Antibody variants against a Fusobacterium GDSL-like lipase

An isoleucine on a surface loop marks this site on the GDSL-like Lipase/Acylhydrolase from Fusobacterium. In the starting antibody Fv, side chains from both VH and VL gathered around it. Every structure and outcome described here was predicted, and none came from a binding experiment.

Target sequence: MYKVIMLGDSLINWNYKSSYINYGKNGYMTRDVLWLLDENKEIYGDIGILLVGVNDFFANMEFEKSKNYYAEIVKELEKRVKEIILISLLPTDKEIVNRKIELFNKWIKKNYSKNFLNLYLYFIDINLKMRVEYTTDGIHLNNKGYDLFNEILNKKVLELTLY

Starting design: VH: QVQLVQSGAEVKKPGASVKVSCKASGYTFTTGYIHWVRQAPGQGLEWMGYILPRNGDTKYAQNFQDRVTMTRDTSISTAYMELSRLRSDDTAVYYCARISIKPAEVPFAYWGQGTTVTVSS VL: DIVMSQSPSSLSASVGDRVTITCKSSQSLLWDFLELNFLAWYQQKPGKSPKLLIYWGSTLASGVPDRFSGSGSGTDFTLTISSLQPEDFATYYCQQFRNGLTFGQGTKLEIK

Predicted starting complex, target first:
């Protein structure tokens, strides 16, 4: 039986339809996920899933700091899990925030291309905003949004377990 | 199999209004923007605005902001464009077109057949 | 509003010729993270609705012959017909879809 763990913020925390082990916490930034791992050495598994970073932007954290914390999370996960899935940050209903999100996603993709799972393209609409059918408030996913999220994520998890 | 079928030709006098319908079939009506584009005789294509059927959000081109209203009825998968205070230079073929809201899909695959609106005294 | 400037406004060519049509936008159409451009090319024949040829700057629409190609990025774009056929007589439009839609004024292609 594969042990699959998830780390992140409210987007992870509210994914109650997933059967994976959920370490998501509302409001978590990259530094908070790193602190969680540092304080809890018992967090381990076969597959680690990470979705974090949007709260860094809402808190006006420097882009370089966010990248450094994110990189340290990835280093720590490499010690704790066999396979890592780095989920792209999802869009919001605000175009200006989405520009920052896209820069961060480009950095994740460039530095972690093997591990990167791009969900952004499924949730962004052609007018550069979160698709309205997937969100309650322009930031968080509704039930239909999590159905899509988990459909794609579960397919990726299955691919990693079949090899 | 996706179709956009528009209402029939209209003849109007200056100062009147026209309401053109666009009935969608072959896809989930709420998954794409409906845009309205017109073409005067011998002229190019002119964008008028869009509506997102899921929530009714609209955006109008500046030239039409004060004269155009776009609506929809999701129960019959139909979008509407109403142009008021018609002038003779509003004589054109009016098209509806579907743009998918997904970047991975073909954005402008489907156009209506066009509705001729003639404005004359 | 994003202004689209298309050149030339008309063009005469013979069957078999290579034809190029250019389009310039007043603002960048590049969607950097996805490496896509918010630009489409259409063909329109008299009395017909526009037909999509190219989308995302360079992607050929289904059923469109491979003699049609789109190139360019950012603000400068080109539609190329590599070997003109009799059925290619039409008016061609570029169109941005980043913020609303705007169309180029059209290029009328006439077969000599």
């Amino acid at each position: 039986m594969y042990k699959v763990i998830m780390l992140g913020d409210s987007l992870i925390n509210w994914n109650y339809k997933s059967s994976y082990i959920n370490y998501g916490k509302n409001g978590y930034m990259t530094r908070d996920v790193l602190w969680l791992l540092d304080e809890n050495k018992e967090i381990y598994g076969d597959i680690g899933i990470l979705l974090v970073g949007v709260n860094d932007f809402f808190a006006n954290m420097e882009f370089e700091k966010s990248k450094n914390y994110y990189a340290e999370i990835v280093k720590e996960l490499e010690k704790r899990v066999k396979e890592i899935i780095l989920i792209s940050l999802l869009p919001t209903d605000k175009e200006i925030v989405n520009r920052k999100i896209e820069l961060f996603n480009k950095w994740i993709k460039k530095n972690y291309s093997k591990n990167f799972l791009n969900l952004y393209l499924y949730f962004i609409d052609i007018n550069l905003k979160m698709r309205v059918e997937y969100t309650t408030d322009g930031i968080h996913l509704n039930n239909k949004g999590y159905d899509l999220f988990n459909e794609i994520l579960n397919k990726k998890v299955l691919e990693l377990t079949l090899y | 199999q996706v179709q956009l079928v528009q209402s029939g030709a209209e003849v109007k006098k200056p100062g009147a209004s026209v309401k053109v319908s666009c009935k969608a079939s072959g896809y989930t009506f709420t998954t794409g923007y409906i845009h309205w584009v017109r073409q005067a005789p011998g002229q190019g294509l002119e964008w008028m605005g869009y509506i997102l059927p899921r929530n009714g959000d609209t955006k109008y081109a500046q030239n039409f902001q004060d004269r155009v209203t776009m609506t929809r009825d999701t129960s019959i998968s139909t979008a509407y464009m109403e142009l008021s205070r018609l002038r003779s230079d509003d004589t054109a073929v009016y098209y509806c077109a579907r743009i998918s809201i997904k970047p991975a899909e073909v954005p402008f695959a489907y156009w209506g057949q066009g509705t001729t609106v003639t404005v004359s005294s | 509003d994003i202004v689209m400037s298309q050149s030339p406004s008309s063009l005469s060519a013979s069957v078999g010729d290579r034809v190029t049509i250019t389009c310039k936008s007043s603002q960048s159409l590049l969607w950097d993270f996805l490496e896509l451009n918010f630009l489409a090319w259409y063909q329109q024949k008299p009395g017909k609705s526009p037909k999509l040829l190219i989308y995302w700057g360079s992607t050929l629409a289904s059923g469109v012959p491979d003699r049609f190609s789109g190139s360019g990025s950012g603000t400068d774009f080109t539609l190329t017909i590599s070997s003109l056929q009799p059925e290619d007589f039409a008016t061609y439009y570029c169109q941005q879809f980043r913020n609303g839609l705007t169309f180029g004024q059209g290029t009328k292609l006439e077969i000599k």

Numbering is sequential along each chain. Antibody residues are labelled VH or VL, and unlabelled residues belong to the target. Each trial was built on, and compared with, the best design so far, called the incumbent.

1. VH p.Tyr33Val, in CDR-H1, was predicted to be severely damaging. The tyrosine had hydrogen-bonded to Asp125 and Asn127 and rested against Ile126. Valine has neither its reach nor its hydroxyl, which may explain why the variant could not be placed reliably on the target.

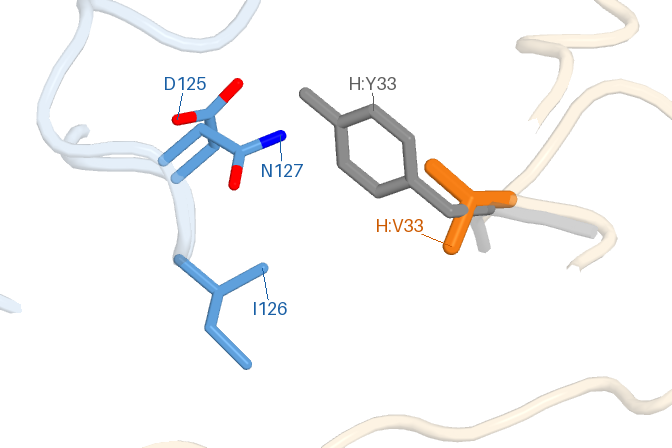
VH p.Tyr33Val laid onto the earlier pose, with the old side chain gray, the new one orange and target Asp125, Ile126 and Asn127 blue. The close-ups each come from a single predicted structure, whose polar contacts are dashed; a bond that most other predictions lack is treated as absent in the text.

2. VH p.Thr31Asp + VL p.Asp32Glu was predicted to be highly advantageous and became the incumbent. Neither residue at VH 31 held a steady contact, and the salt bridge from VL 32 to Lys106 faded to a glancing touch. Elsewhere, CDR-H3 traded a backbone hydrogen bond with Ile126 for one with Arg131, and VH Ala104 met Leu121 and Tyr122. Contacts at the replaced positions do not explain the gain.

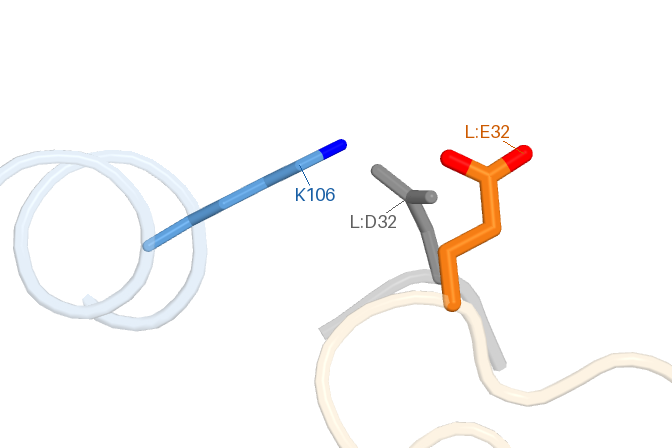
VL p.Asp32Glu beside target Lys106.

3. VH p.Lys102Asp, a charge reversal in CDR-H3, was predicted to be very damaging. The lysine had formed a salt bridge with Asp125 and lain against Arg131; the variant had no dependable pose. Putting a carboxylate near Asp125 plausibly turned attraction into repulsion.

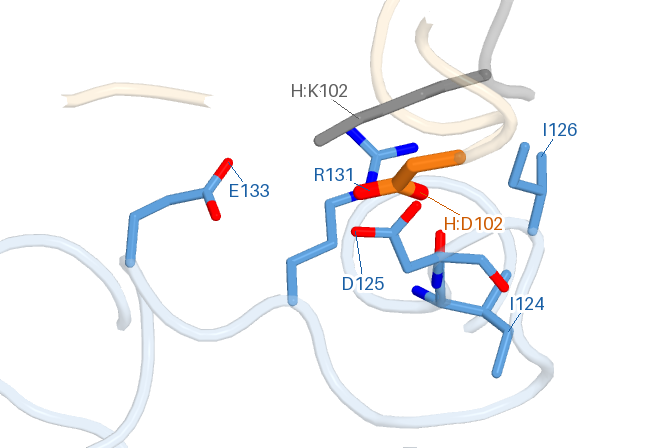
VH p.Lys102Asp on the earlier pose, near target Asp125, Arg131 and Glu133.

4. The pair VH p.Arg54Tyr + VL p.Phe33His was predicted to be strongly damaging. The tyrosine kept the arginine's contact with Val132 and added Glu133. In CDR-L1, the phenylalanine had nestled among Glu102, Asn105, Lys106, Phe116, Asn118 and Tyr120, whereas the more polar histidine met only Glu102 and Leu103, and the pose shifted. Lost packing is a likely cause, though neither replacement was tested alone.

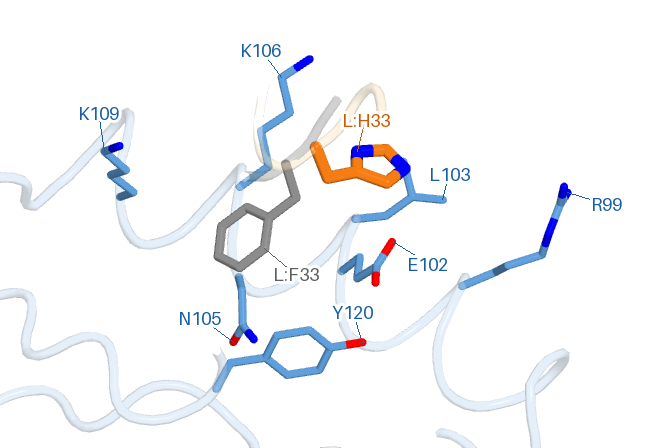
VL p.Phe33His among target Glu102, Leu103, Asn105, Lys106 and Tyr120.

5. VL p.Leu101Ile, in CDR-L3, was predicted to be strongly advantageous and was carried forward. Leucine had made no lasting contact, but isoleucine reached Ile126, suggesting that its different branching suited this hydrophobic neighbour. VH Arg54 also gained a hydrogen bond to the Thr135 backbone, and VH Ile99 settled against Asp125.

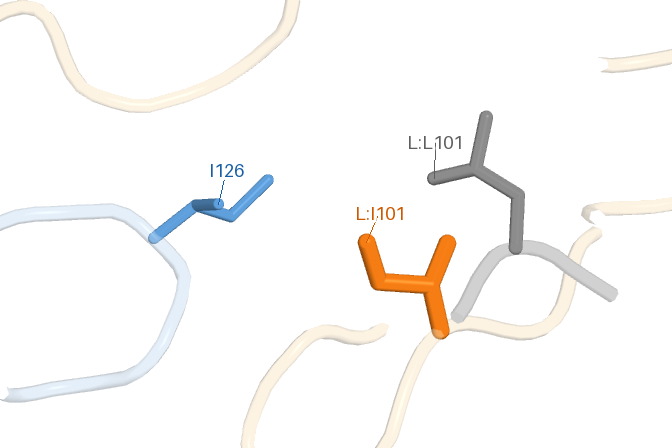
VL p.Leu101Ile beside target Ile126.

6. Together, VH p.Tyr33Asn + VH p.Ser100Pro + VH p.Val106Trp + VL p.Arg98Lys were predicted to be severely damaging. No reliable pose emerged. VH Tyr33 had hydrogen-bonded to Asn127 and the VH Ser100 backbone to Arg131, while VH Val106 had leaned on Ile124 and Ile126, and VL Arg98 had only grazed Leu128. Proline may have distorted the loop or tryptophan crowded it, but the effects cannot be separated.

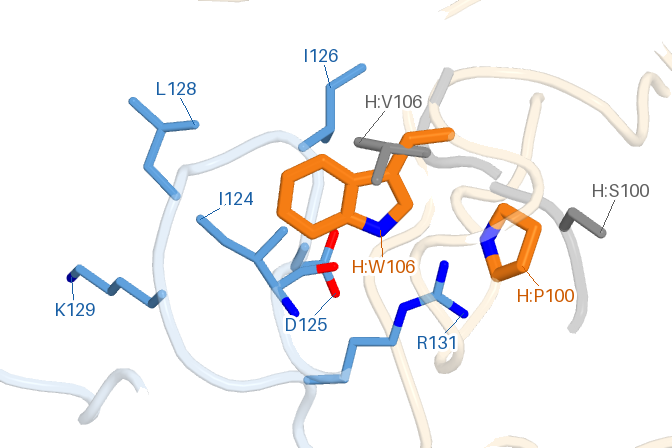
VH p.Val106Trp + VH p.Ser100Pro on the earlier pose, near target Ile124, Ile126 and Arg131.

7. VH p.Arg54Ser + VL p.Phe97Tyr was predicted to be highly damaging. From CDR-H2, the arginine had hydrogen-bonded to the backbones of Val132 and Thr135; serine held no steady contact. Either ring at VL 97 lay against Ile126, so suspicion fell mainly on the serine.

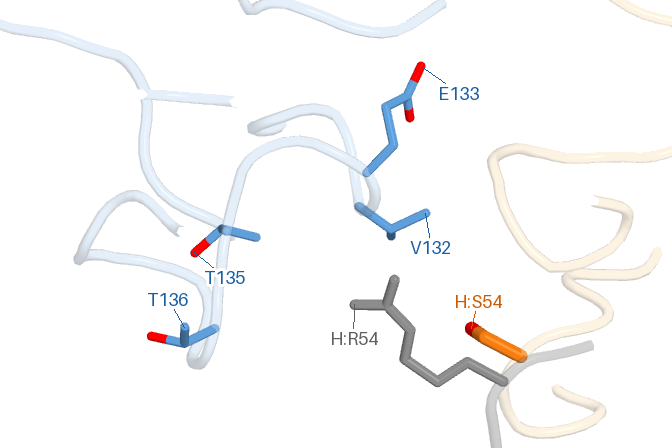
VH p.Arg54Ser with target Val132, Glu133, Thr135 and Thr136.

8. The combination VH p.Arg54Trp + VH p.Ala104Met + VH p.Pro107Trp + VH p.Phe108Tyr was predicted to be very damaging. VH Trp54 touched Val132, Glu133 and Lys144 without the arginine's hydrogen bonds. Methionine kept alanine's contact with Tyr122 but not Leu121, and VH 107 and 108 both lost touch with Ile126. The pose shifted too, so no single loss can be blamed.

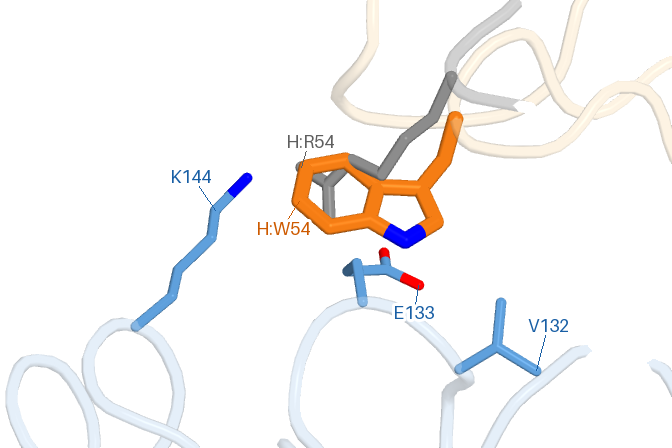
VH p.Arg54Trp near target Val132, Glu133 and Lys144, with the old binder laid onto the new pose.

9. On its own, VH p.Arg54Ser was predicted to be strongly damaging. Serine merely brushed Val132, the hydrogen bonds to the Val132 and Thr135 backbones vanished, and VH Ile99 and VH Ser100 let go of Arg131. This replacement could thus account for trial 7, probably because serine is too short to donate hydrogen bonds where arginine did.

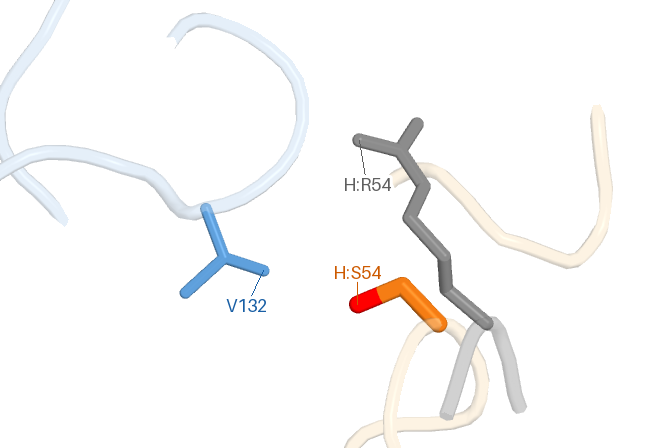
VH p.Arg54Ser beside target Val132, with the old binder laid onto the new pose.

10. VH p.Leu52Trp + VH p.Pro103Ser was predicted to be severely damaging. Leucine had sat against Val132, and proline against Tyr122 and Leu148. Extra bulk in CDR-H2 or a looser, more polar CDR-H3 could be responsible, but the variant's placement was too uncertain to tell.

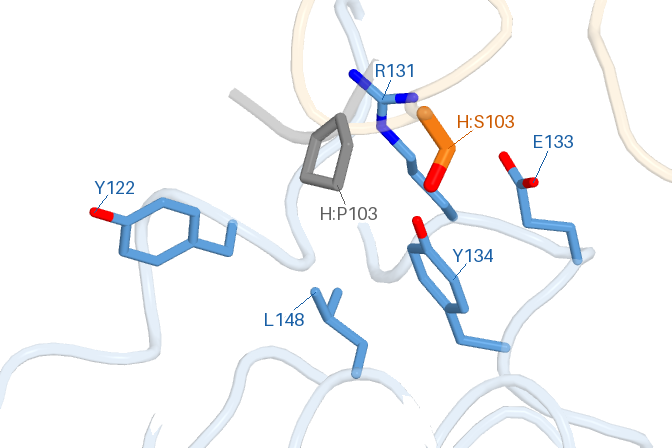
VH p.Pro103Ser on the earlier pose, near target Tyr122, Tyr134 and Leu148.

11. The single replacement VH p.Lys102Tyr was predicted to be highly damaging. Lysine's backbone had hydrogen-bonded to Arg131. Tyrosine lay against Asp125 and Arg131 without that bond, and VH Ile99 and VH Ser100 lost their Arg131 contacts. Taken with trial 3, this suggests that a flexible, positive side chain helped seat the loop near Asp125.

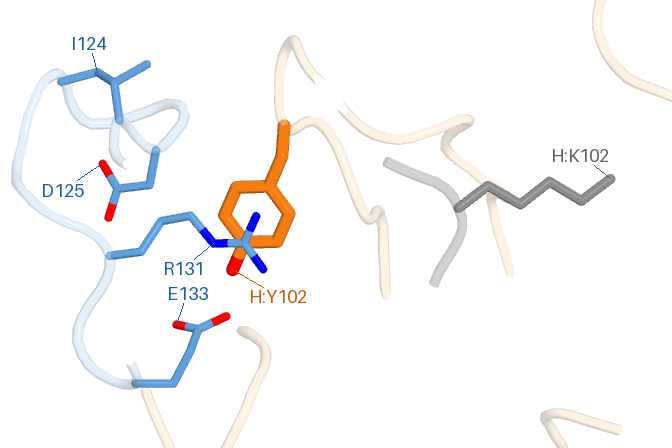
VH p.Lys102Tyr near target Asp125 and Arg131, with the old binder laid onto the new pose.

12. As a group, VH p.Tyr33His + VH p.Ile99Glu + VL p.Leu34Gln + VL p.Ile101Phe were predicted to be damaging. Histidine only skimmed Asp125 and Asn127, giving up tyrosine's hydrogen bond, and glutamine exchanged hydrophobic contact with Leu121 for a hydrogen bond to Asn118. Glutamate kept isoleucine's contacts and bonded to the Ile126 backbone, while VL Phe101 still met Ile126. The new polar bonds apparently did not offset the losses.

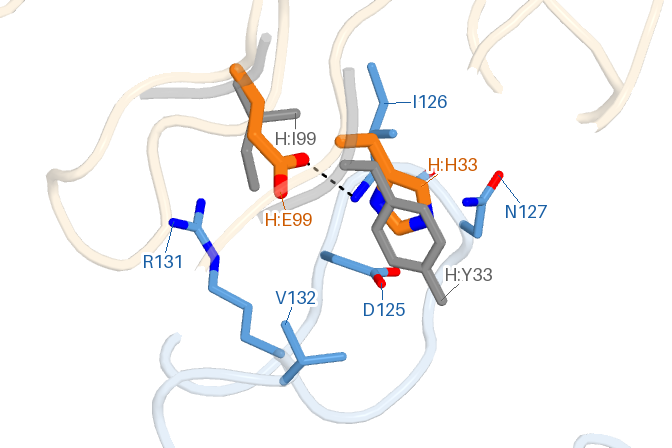
VH p.Ile99Glu + VH p.Tyr33His with target Asp125, Ile126, Asn127 and Arg131.

13. VL p.Glu32Leu + VL p.Trp56Tyr was predicted to be very damaging. In the incumbent, the glutamate formed a salt bridge with Lys106, and the CDR-L2 tryptophan covered Leu121 and Ile124. The variant could not be positioned with confidence, perhaps owing to the lost charge, the smaller ring or both.

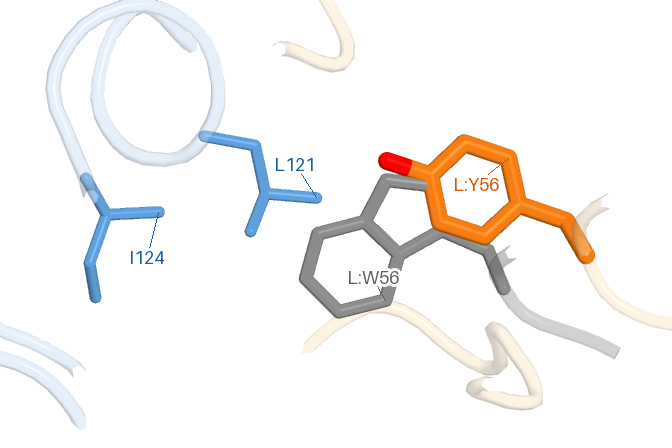
VL p.Trp56Tyr beside target Leu121 and Ile124.

14. VH p.Pro107Gly + VL p.Trp31His + VL p.Glu32Asp + VL p.Thr59Ser was predicted to be advantageous, and the whole set entered the incumbent. Glycine grazed Ile126 as proline had, and VL 59 stayed out of contact. Histidine still touched Glu102 but lacked tryptophan's hydrogen bond to it and its reach to Tyr120 and Ile124. Aspartate met Lys106 without a salt bridge, close to the like-charged Glu102. These local changes hardly explain the gain, which may have arisen elsewhere: VH Asp31 formed a backbone hydrogen bond with Glu133, VH Tyr50 reached Asn127, and VL Phe33 regained Glu102.

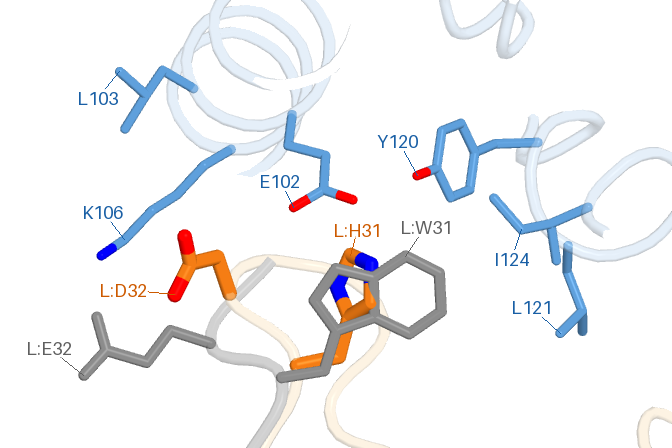
VL p.Trp31His + VL p.Glu32Asp with target Glu102, Lys106, Tyr120 and Ile124.

15. In combination, VH p.Arg54Phe + VH p.Pro103Asn + VL p.Asp32Lys + VL p.Glu35Phe were predicted to be severely damaging. VH 54 lost Val132 and Thr135, and VH 103 kept Leu148 but not Tyr122. VL 32 left Lys106, and the salt bridge from VL 35 to Lys109 dwindled to a faint touch. Removing acids beside these lysines plausibly added to the cost of losing the arginine.

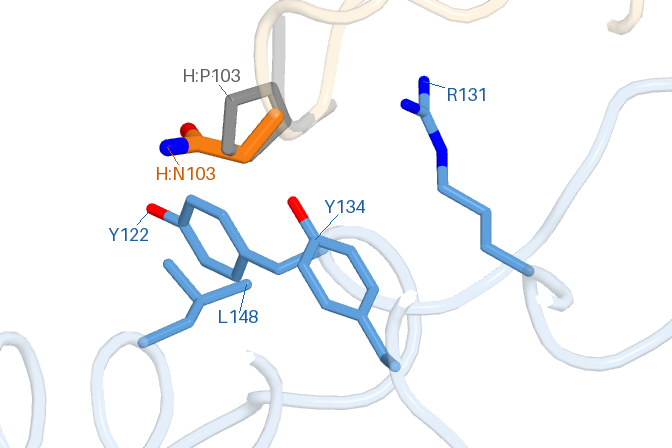
VH p.Pro103Asn with target Tyr122, Arg131, Tyr134 and Leu148.

16. VH p.Tyr33Glu + VL p.Leu34Lys was predicted to be damaging. Glutamate preserved the hydrogen bond to Asn127 but lost Val132 and brought negative charge near Asp125. Lysine abandoned leucine's contacts with Tyr120 and Leu121. Either repulsion or lost hydrophobic packing could have contributed.

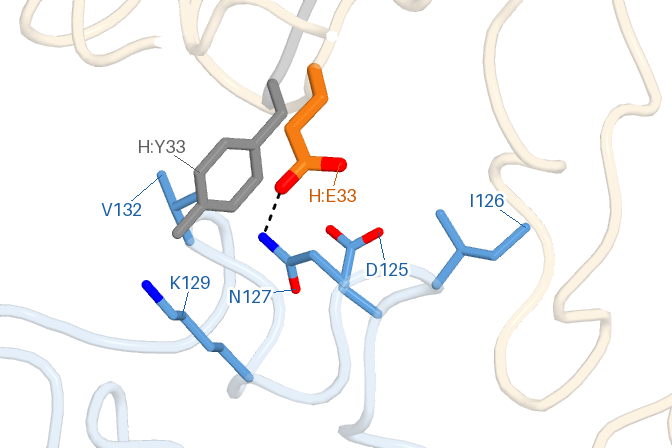
VH p.Tyr33Glu near target Asp125, Asn127 and Val132.

The best design overall came from trial 14 and was predicted to be far better than the start. It carried VH p.Thr31Asp + VH p.Pro107Gly + VL p.Trp31His + VL p.Thr59Ser + VL p.Leu101Ile, with VL 32 back at its original aspartate, and its interface was modelled with confidence.

Final design: VH: QVQLVQSGAEVKKPGASVKVSCKASGYTFTDGYIHWVRQAPGQGLEWMGYILPRNGDTKYAQNFQDRVTMTRDTSISTAYMELSRLRSDDTAVYYCARISIKPAEVGFAYWGQGTTVTVSS VL: DIVMSQSPSSLSASVGDRVTITCKSSQSLLHDFLELNFLAWYQQKPGKSPKLLIYWGSSLASGVPDRFSGSGSGTDFTLTISSLQPEDFATYYCQQFRNGITFGQGTKLEIK

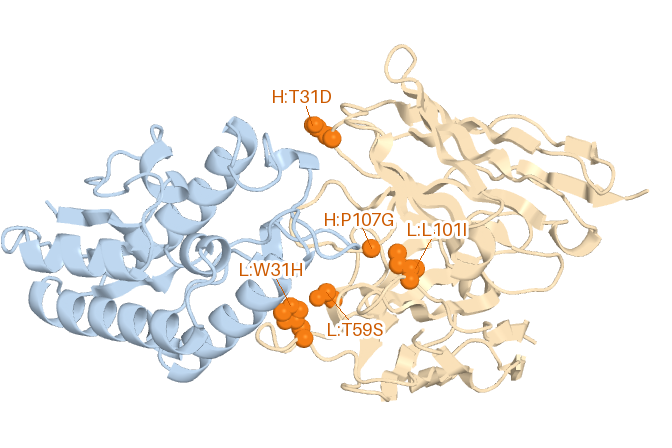
The final complex, with the target pale blue, the binder pale orange and side chains that differ from the start as orange spheres.

Against this target, the predictions favor a hydrophobic collar around Ile126, built from VH Ile99, VH Val106, VH Phe108, VL Phe97 and VL Ile101. That last isoleucine was the only gain traced to a single replacement. Along the adjoining loop, they favor tyrosine at VH 33 for Asn127, the long hydrogen-bond donor arginine at VH 54 for the Val132 and Thr135 backbones, and lysine at VH 102, where the CDR-H3 backbone engages Arg131. Single replacements at each of these three positions were predicted to be strongly damaging.

With less certainty, since the evidence came from combined replacements, the predictions favor phenylalanine at VL 33 against Phe116 and Tyr120, hydrophobic VL Leu34 and VL Trp56 over Leu121, proline at VH 103 against Tyr122 and Leu148, and acids at VL 32 and VL 35 facing Lys106 and Lys109. They argue against shortening VH 33 or VH 54, placing acids at VH 33 or VH 102 near Asp125, making those hydrophobic contacts polar, and loading CDR-H3 with bulkier aromatic rings.